An aspartate on a helix of the target, a PqqD family protein from Mesorhizobium, stood out in the binding site: it lay beside a hydrophobic patch and took hydrogen bonds from two residues of the starting nanobody. All structures and binding outcomes described here were computational predictions, and none was measured.

The target sequence was: MYYKIREPVLYTGLEKQSVLLNLDSGGYFSANSVGDSILSILMKRPSTVEELTHEITLEYAISREIAERDIQGFVKDLVEQGLLETVDGRDGS

The starting nanobody (VHH) sequence was: QVQLVESGGGLVQAGGSLRLSCAASGSAYSFYLMGWYRQAPGKQRELVAAIYLGRPANYADSVKGRFTLSRDNAKNTVYLQMNSLKPEDTAVYYCNVESFLIYWGQGTQVTVSS

Structure prediction before any mutation:
Amino acid sequence: MYYKIREPVLYTGLEKQSVLLNLDSGGYFSANSVGDSILSILMKRPSTVEELTHEITLEYAISREIAERDIQGFVKDLVEQGLLETVDGRDGS
Amino acid sequence: QVQLVESGGGLVQAGGSLRLSCAASGSAYSFYLMGWYRQAPGKQRELVAAIYLGRPANYADSVKGRFTLSRDNAKNTVYLQMNSLKPEDTAVYYCNVESFLIYWGQGTQVTVSS
């Protein structure tokens, strides 16, 4: 399962935080540094939970098991809030 | 949807105690940071206390020794025990929790009369 940031979502990264604005709903969200690390990866390419988990465990001292569970919950919540969508493959064609 | 339920505020005389609680619900993932900020009228919001998962609590200098922050990870709840309260502790206290996103409670009023 690949996740990507939806087109009508504006992302702006600050030094240690980021902001997401859903232009469809007007929803506004602030992400901390760990959340921004995940979102910056998704800005570059559609990614799986496994890929996001791998990158996060390289940057932060957190067990892979906890990171994977929490990232899975995170991307699910963001899909429900209209910030992410699922795609069948990385190219998203 | 993450939702925060704050409780425990109120009116108390100087020297008294209050216990604030904040329960986070609506998420299947861990909250890495839980804590409290406060804002008095005409002042900037300031950190009171915060605790990262698996680390000791961190406190503002003005509350060290008087306030104790603890968390119950099974309930996703953070508690602020406030002892030896002073009139300058009067403020709206906001629960703050973070996972990958930053969440704020609606605030609870604490008023300390002299």

Numbering ran sequentially along each chain, without an antibody scheme. In the binder's CDR1, S30 and Y32 bonded to that aspartate, target D70, while Y29 lay along the same helix. In CDR3, binder F100 sat among target V34, G35, I38, D70, I71 and F74, and the loop formed backbone hydrogen bonds with target S30 and N32. Each variant was made from the best design so far, called the parent.

Variant 1 changed the binder's Y to I at position 29, S to D at position 30 and L to Y at position 101, and was predicted to destabilize the complex greatly. No reliable pose emerged. Isoleucine could not keep the tyrosine's hydrogen bond to target D77, and the new aspartate may have repelled target D70, but the effects were not separable.

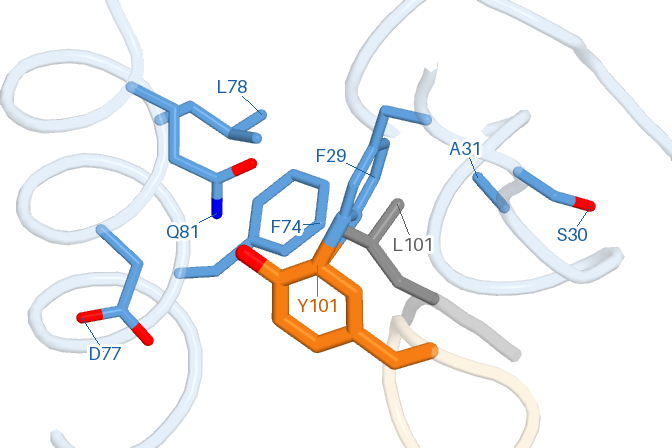
L to Y at position 101 is shown with the old side chain gray, the new one orange, and target residues including F29, A31 and F74 blue. Only one of the repeated predictions is pictured each time, with dashes for its possible hydrogen bonds; a bond that most other predictions lack is treated as absent in the text.

Variant 2, I to Y at position 102, was predicted to destabilize the complex. The isoleucine had rested against target S30, A31 and N32 while pairing its backbone with S30. Tyrosine could not be placed with confidence, and perhaps its ring was too bulky for this strand edge.

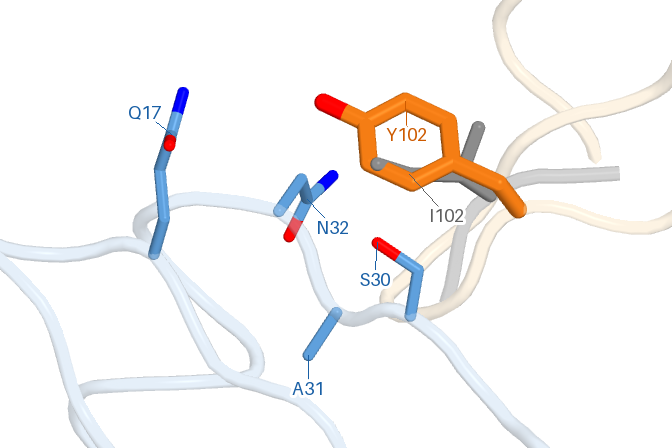
I to Y at position 102 is shown beside target Q17, S30, A31 and N32.

Variant 3 combined Y to D at position 32, F to H at position 100 and I to H at position 102, with a large predicted destabilization. Its binding geometry was uncertain. Two hydrophobic contacts had been given to polar rings, and a hydrogen-bond partner of target D70 had become a like charge; any of these could have contributed.

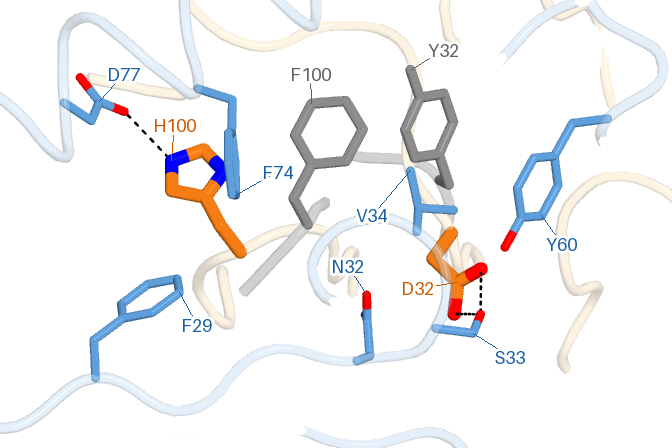
F to H at position 100 and Y to D at position 32 are shown with target N32, V34 and F74.

Changing F to V at position 100 alone, in variant 4, was expected to destabilize the complex. Although no dependable pose was obtained, valine was probably too short to span the patch between target V34, I38, I71 and F74 as the phenyl ring had.

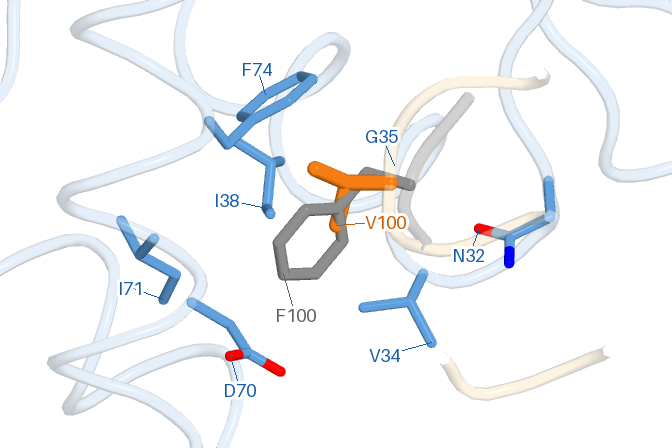
F to V at position 100 is shown among target V34, I38, I71 and F74.

Variant 5, S to D at position 27, left predicted stability essentially unchanged and was not kept. The CDR1 serine had lacked a steady partner. Aspartate lay against target D77, but close to the negative charges of both D77 and E80, and binder Y29 lost contact with target F74. Gains and costs may have cancelled.

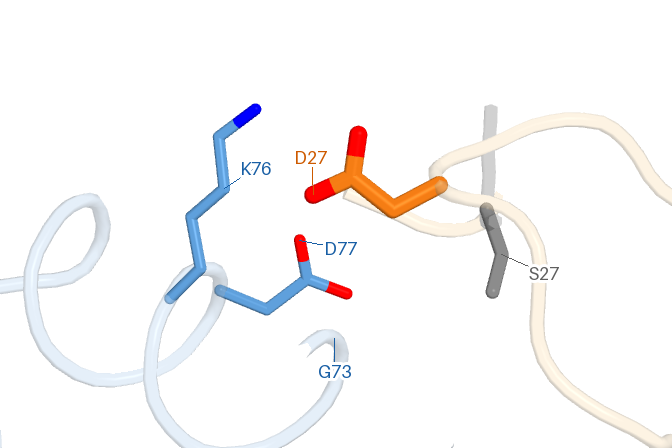
S to D at position 27 is shown near target G73, K76 and D77.

In variant 6, F to H at position 100 was predicted to destabilize the complex strongly. The model gave no trustworthy arrangement. Histidine retained a flat ring, but its polar nitrogens presumably suited the hydrophobic patch poorly, even compared with the smaller valine.

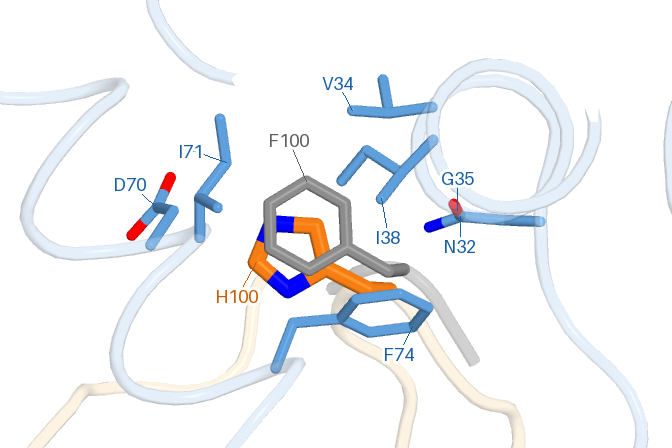
F to H at position 100 is shown among target V34, I38, I71 and F74.

Variant 7 carried P to E at position 56, S to Q at position 99 and I to P at position 102, and the computed complex was far less stable. Its pose was unresolved. Binder P56 had made no steady contact, whereas S99 and I102 had bonded through their backbones to target N32 and S30. Proline lacks an amide hydrogen and may have disrupted that pairing.

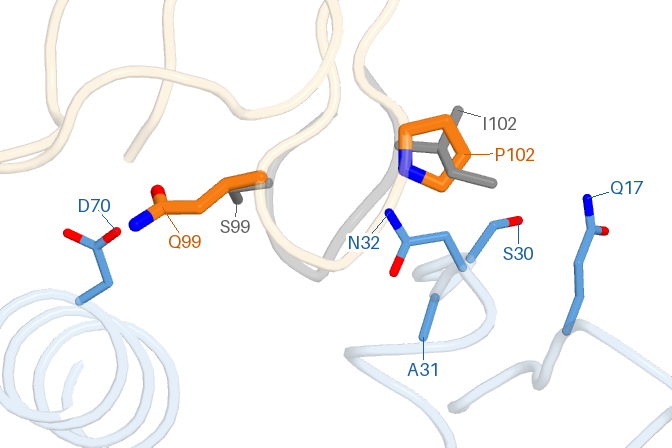
I to P at position 102 and S to Q at position 99 are overlaid on the parent's pose beside target S30, A31 and N32.

Variant 8 changed Y to R at position 29, S to T at position 30 and A to I at position 57, and was predicted to stabilize the complex greatly. Arginine replaced the tyrosine's hydrogen bond to target D77 with a salt bridge and bonded to the backbone of target G73. Threonine kept the bonds to target D70 and added one to R69, while position 57 in CDR2 still had no steady contact. Elsewhere, binder Q1 reached target D77, and binder L101 reached target L78. Better polar pairing with the helix was a plausible cause, though no change was isolated. This variant became the parent.

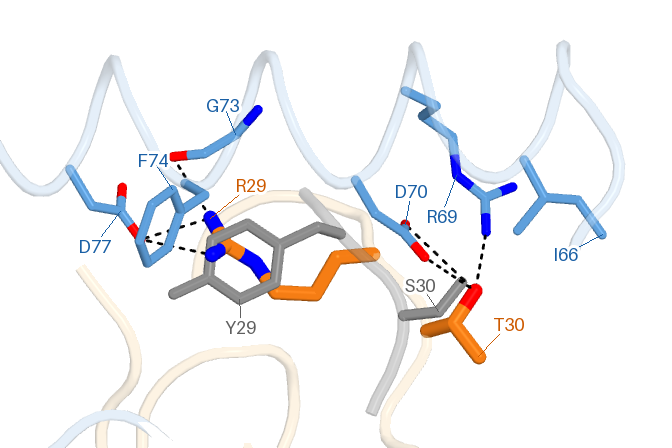
Y to R at position 29 and S to T at position 30 are shown against target R69, D70, G73 and D77.

For variant 9, E to S at position 98, a large destabilization was predicted. The glutamate had hydrogen-bonded to N32 in a target loop. No confident model resulted, but the shorter, uncharged serine probably could not maintain that link.

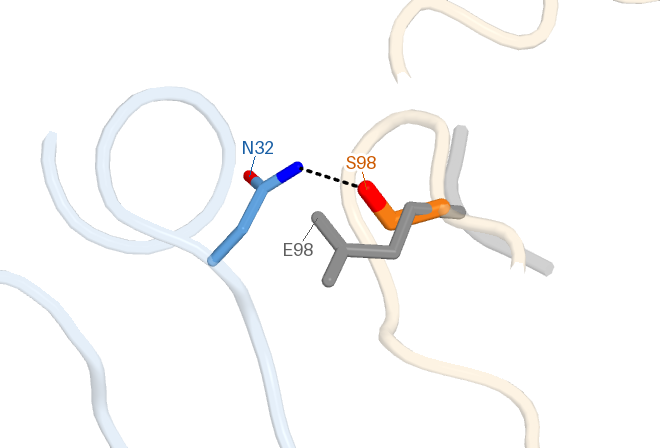
E to S at position 98 is shown beside target N32.

Variant 10 brought together S to D at position 27, T to S at position 30 and Y to D at position 103, and was expected to destabilize the complex severely. The binder could not be positioned reliably. Its Y103 had grazed target D77, so two new carboxylates near that acidic part of the helix may have been repelled.

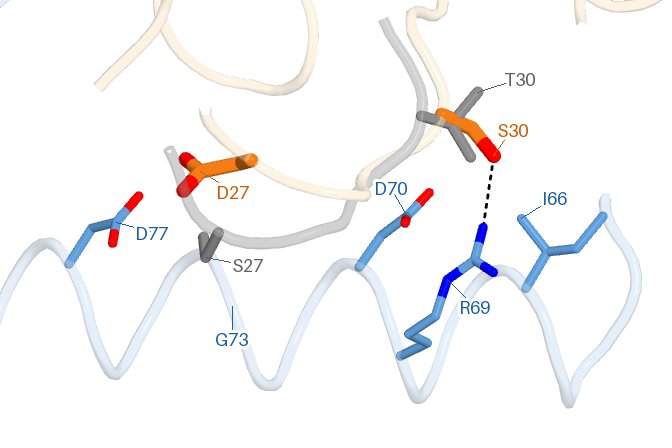
T to S at position 30 and S to D at position 27 are shown with target R69, D70 and D77.

Variant 11, A to D at position 28, was predicted to stabilize the complex and became the parent. Alanine had made no steady contact, and aspartate only brushed target R69, D70 and K76, although the two basic residues may have attracted it. Binder L101 and Y103 gained packing against target F29, while binder F100 lost target G35.

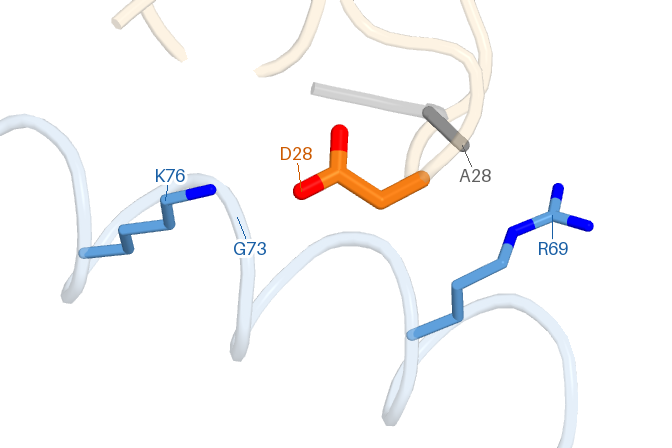
A to D at position 28 is shown near target R69, G73 and K76.

With R to L at position 29, S to N at position 99 and F to V at position 100, variant 12 greatly destabilized the modelled complex. No pose was well supported. Leucine could not form the salt bridge to target D77, and the valine had already been unfavorable alone.

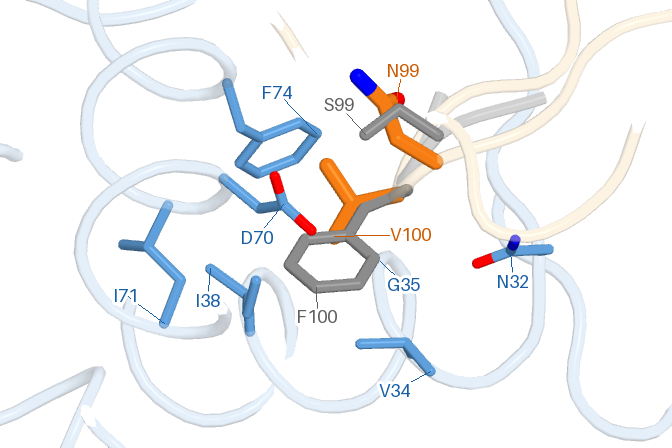
F to V at position 100 and S to N at position 99 are shown with target N32, V34, I38 and F74.

Variant 13 changed T to S at position 30, L to I at position 101 and Y to W at position 103, and was predicted to be strongly destabilizing. Serine retained the threonine's hydrogen bonds, and isoleucine kept target F29, F74 and L78 but lost A31. Tryptophan lay against target F29 and D77 without the tyrosine's hydrogen bond to D77, and binder R29 lost its bond to target G73. These modest differences did not fully explain so large an effect.

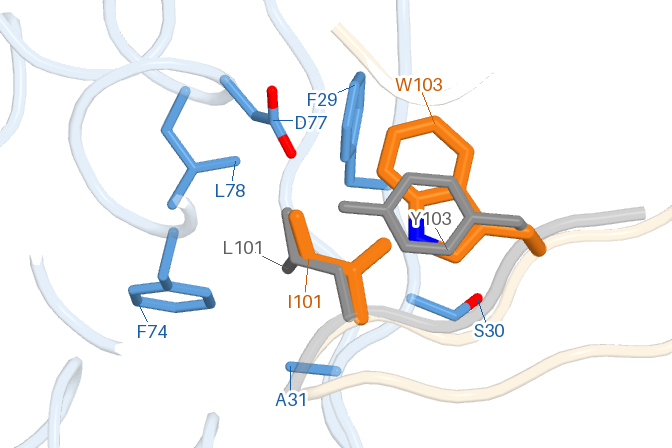
L to I at position 101 and Y to W at position 103 are shown with target F29, F74, D77 and L78.

In variant 14, T to L at position 30, I to T at position 102 and Y to H at position 103 sharply lowered predicted stability. The interface could not be modelled with confidence. Possible causes included losing the hydroxyl that had faced target R69 and D70, and poorer packing along the target strand from F29 to A31.

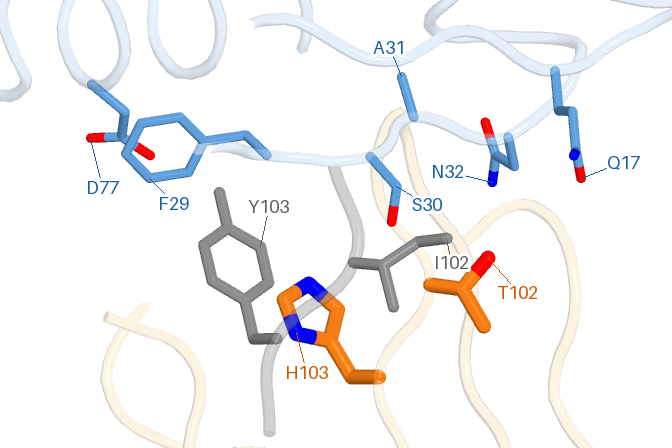
I to T at position 102 and Y to H at position 103 are shown beside target F29, S30, A31 and D77.

Variant 15 combined R to Y at position 29, F to Y at position 100 and Y to M at position 103, and was predicted to destabilize the complex greatly. The salt bridge to target D77 reverted to a hydrogen bond, methionine made no steady contact, and binder L101 lost target F29. Binder Y100 kept the phenylalanine's contacts; burying its hydroxyl may have been costly, but this was not tested separately.

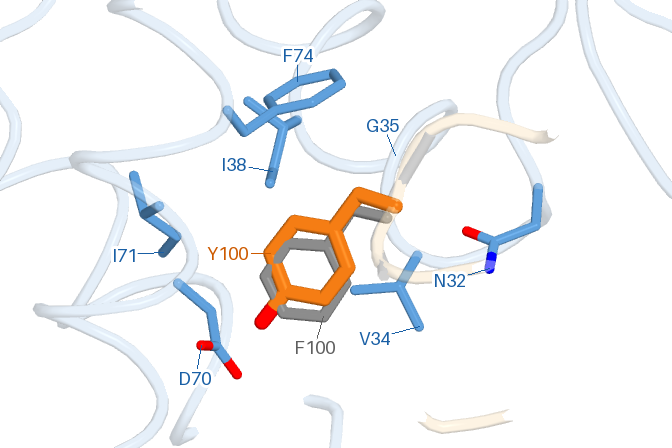
F to Y at position 100 is shown among target V34, I38, I71 and F74.

Variant 16 combined S to H at position 27, I to P at position 57 and L to G at position 101, and was predicted to stabilize the complex. Histidine lay against target K76 and E80 and hydrogen-bonded to E80, while position 57 remained without a steady partner. Glycine gave up most of the leucine's packing, and binder R29 lost its bond to target G73, but binder D28 settled against target R69 and binder F100 reached target I62. The gains apparently outweighed the losses, and all three changes passed into the new parent.

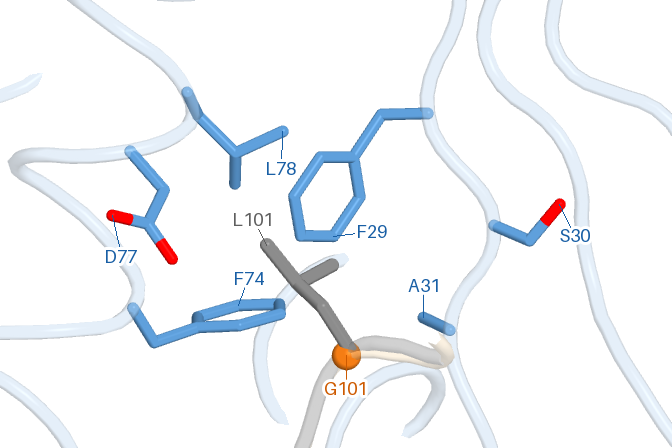
L to G at position 101 is shown near target F29, A31, F74 and L78.

For variant 17, Y to R at position 32, S to Y at position 99 and F to Q at position 100, the prediction was a large destabilization. Its placement was uncertain. Glutamine offered a polar amide to the hydrophobic patch, and arginine, despite its complementary charge, may not have reproduced the tyrosine's fit against target D70.

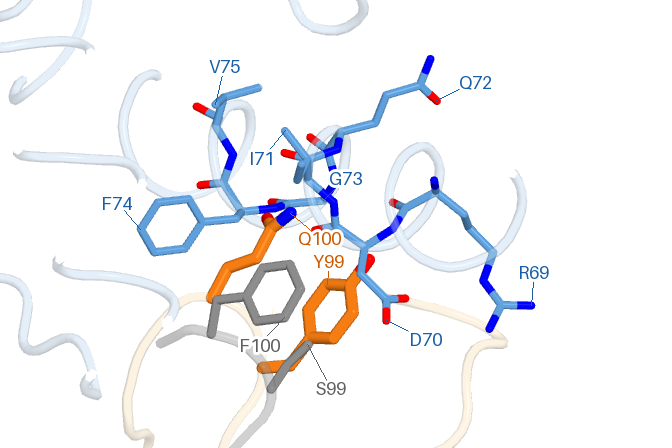
F to Q at position 100 and S to Y at position 99 are overlaid on the parent's pose near target D70, I71 and F74.

Variant 18 changed D to L at position 28, F to V at position 100 and I to L at position 102, and was expected to destabilize the complex strongly. No reliable pose was found. Besides repeating the unfavorable valine, it removed the charge beside target R69 and reshaped the side chain lying on target Q17, S30, A31 and N32, either of which may have added to the loss.

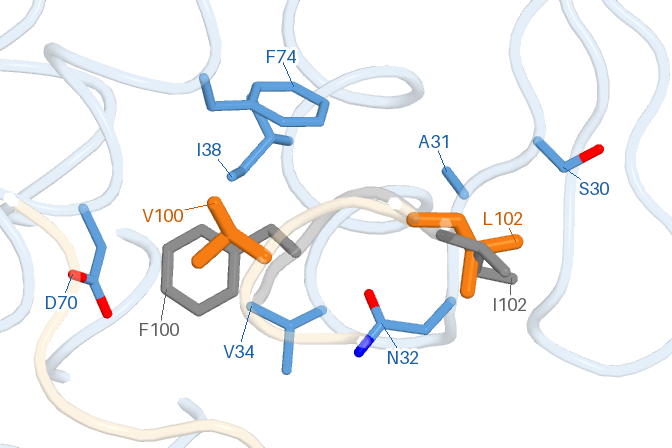
F to V at position 100 and I to L at position 102 are shown with target S30, N32, V34 and F74.

The best design overall was variant 16, with a confidently modelled interface and a complex predicted to be far more stable than the starting one. It carried the new residues H27, D28, R29, T30, P57 and G101.

Its sequence was: QVQLVESGGGLVQAGGSLRLSCAASGHDRTFYLMGWYRQAPGKQRELVAAIYLGRPPNYADSVKGRFTLSRDNAKNTVYLQMNSLKPEDTAVYYCNVESFGIYWGQGTQVTVSS

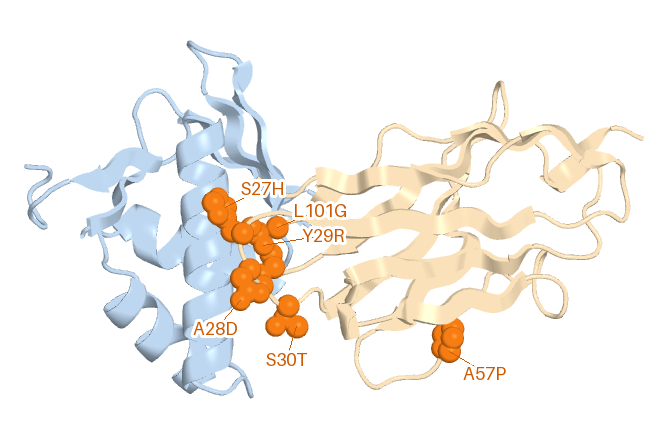
The final complex is shown with the target pale blue, the binder pale orange and side chains differing from the start as orange spheres.

The predictions favored a CDR3 with phenylalanine at position 100 in the hydrophobic patch, glutamate at 98 reaching target N32, and isoleucine at 102 along the target strand. Every isolated change at these positions was unfavorable. Tyrosine at 103 linked target F29 and D77, whereas position 101 did not need a large side chain in the final setting.

In CDR1, they favored polar residues matched to the target helix: histidine at 27 for E80, aspartate at 28 for R69, arginine at 29 for D77, and threonine at 30 and tyrosine at 32 for D70. Of these, only the aspartate's benefit was isolated. The predictions argued against a small or polar residue at binder position 100, a short one at 98 or a bulky ring at 102, and, less directly, against giving up the bonds to target D70 and D77.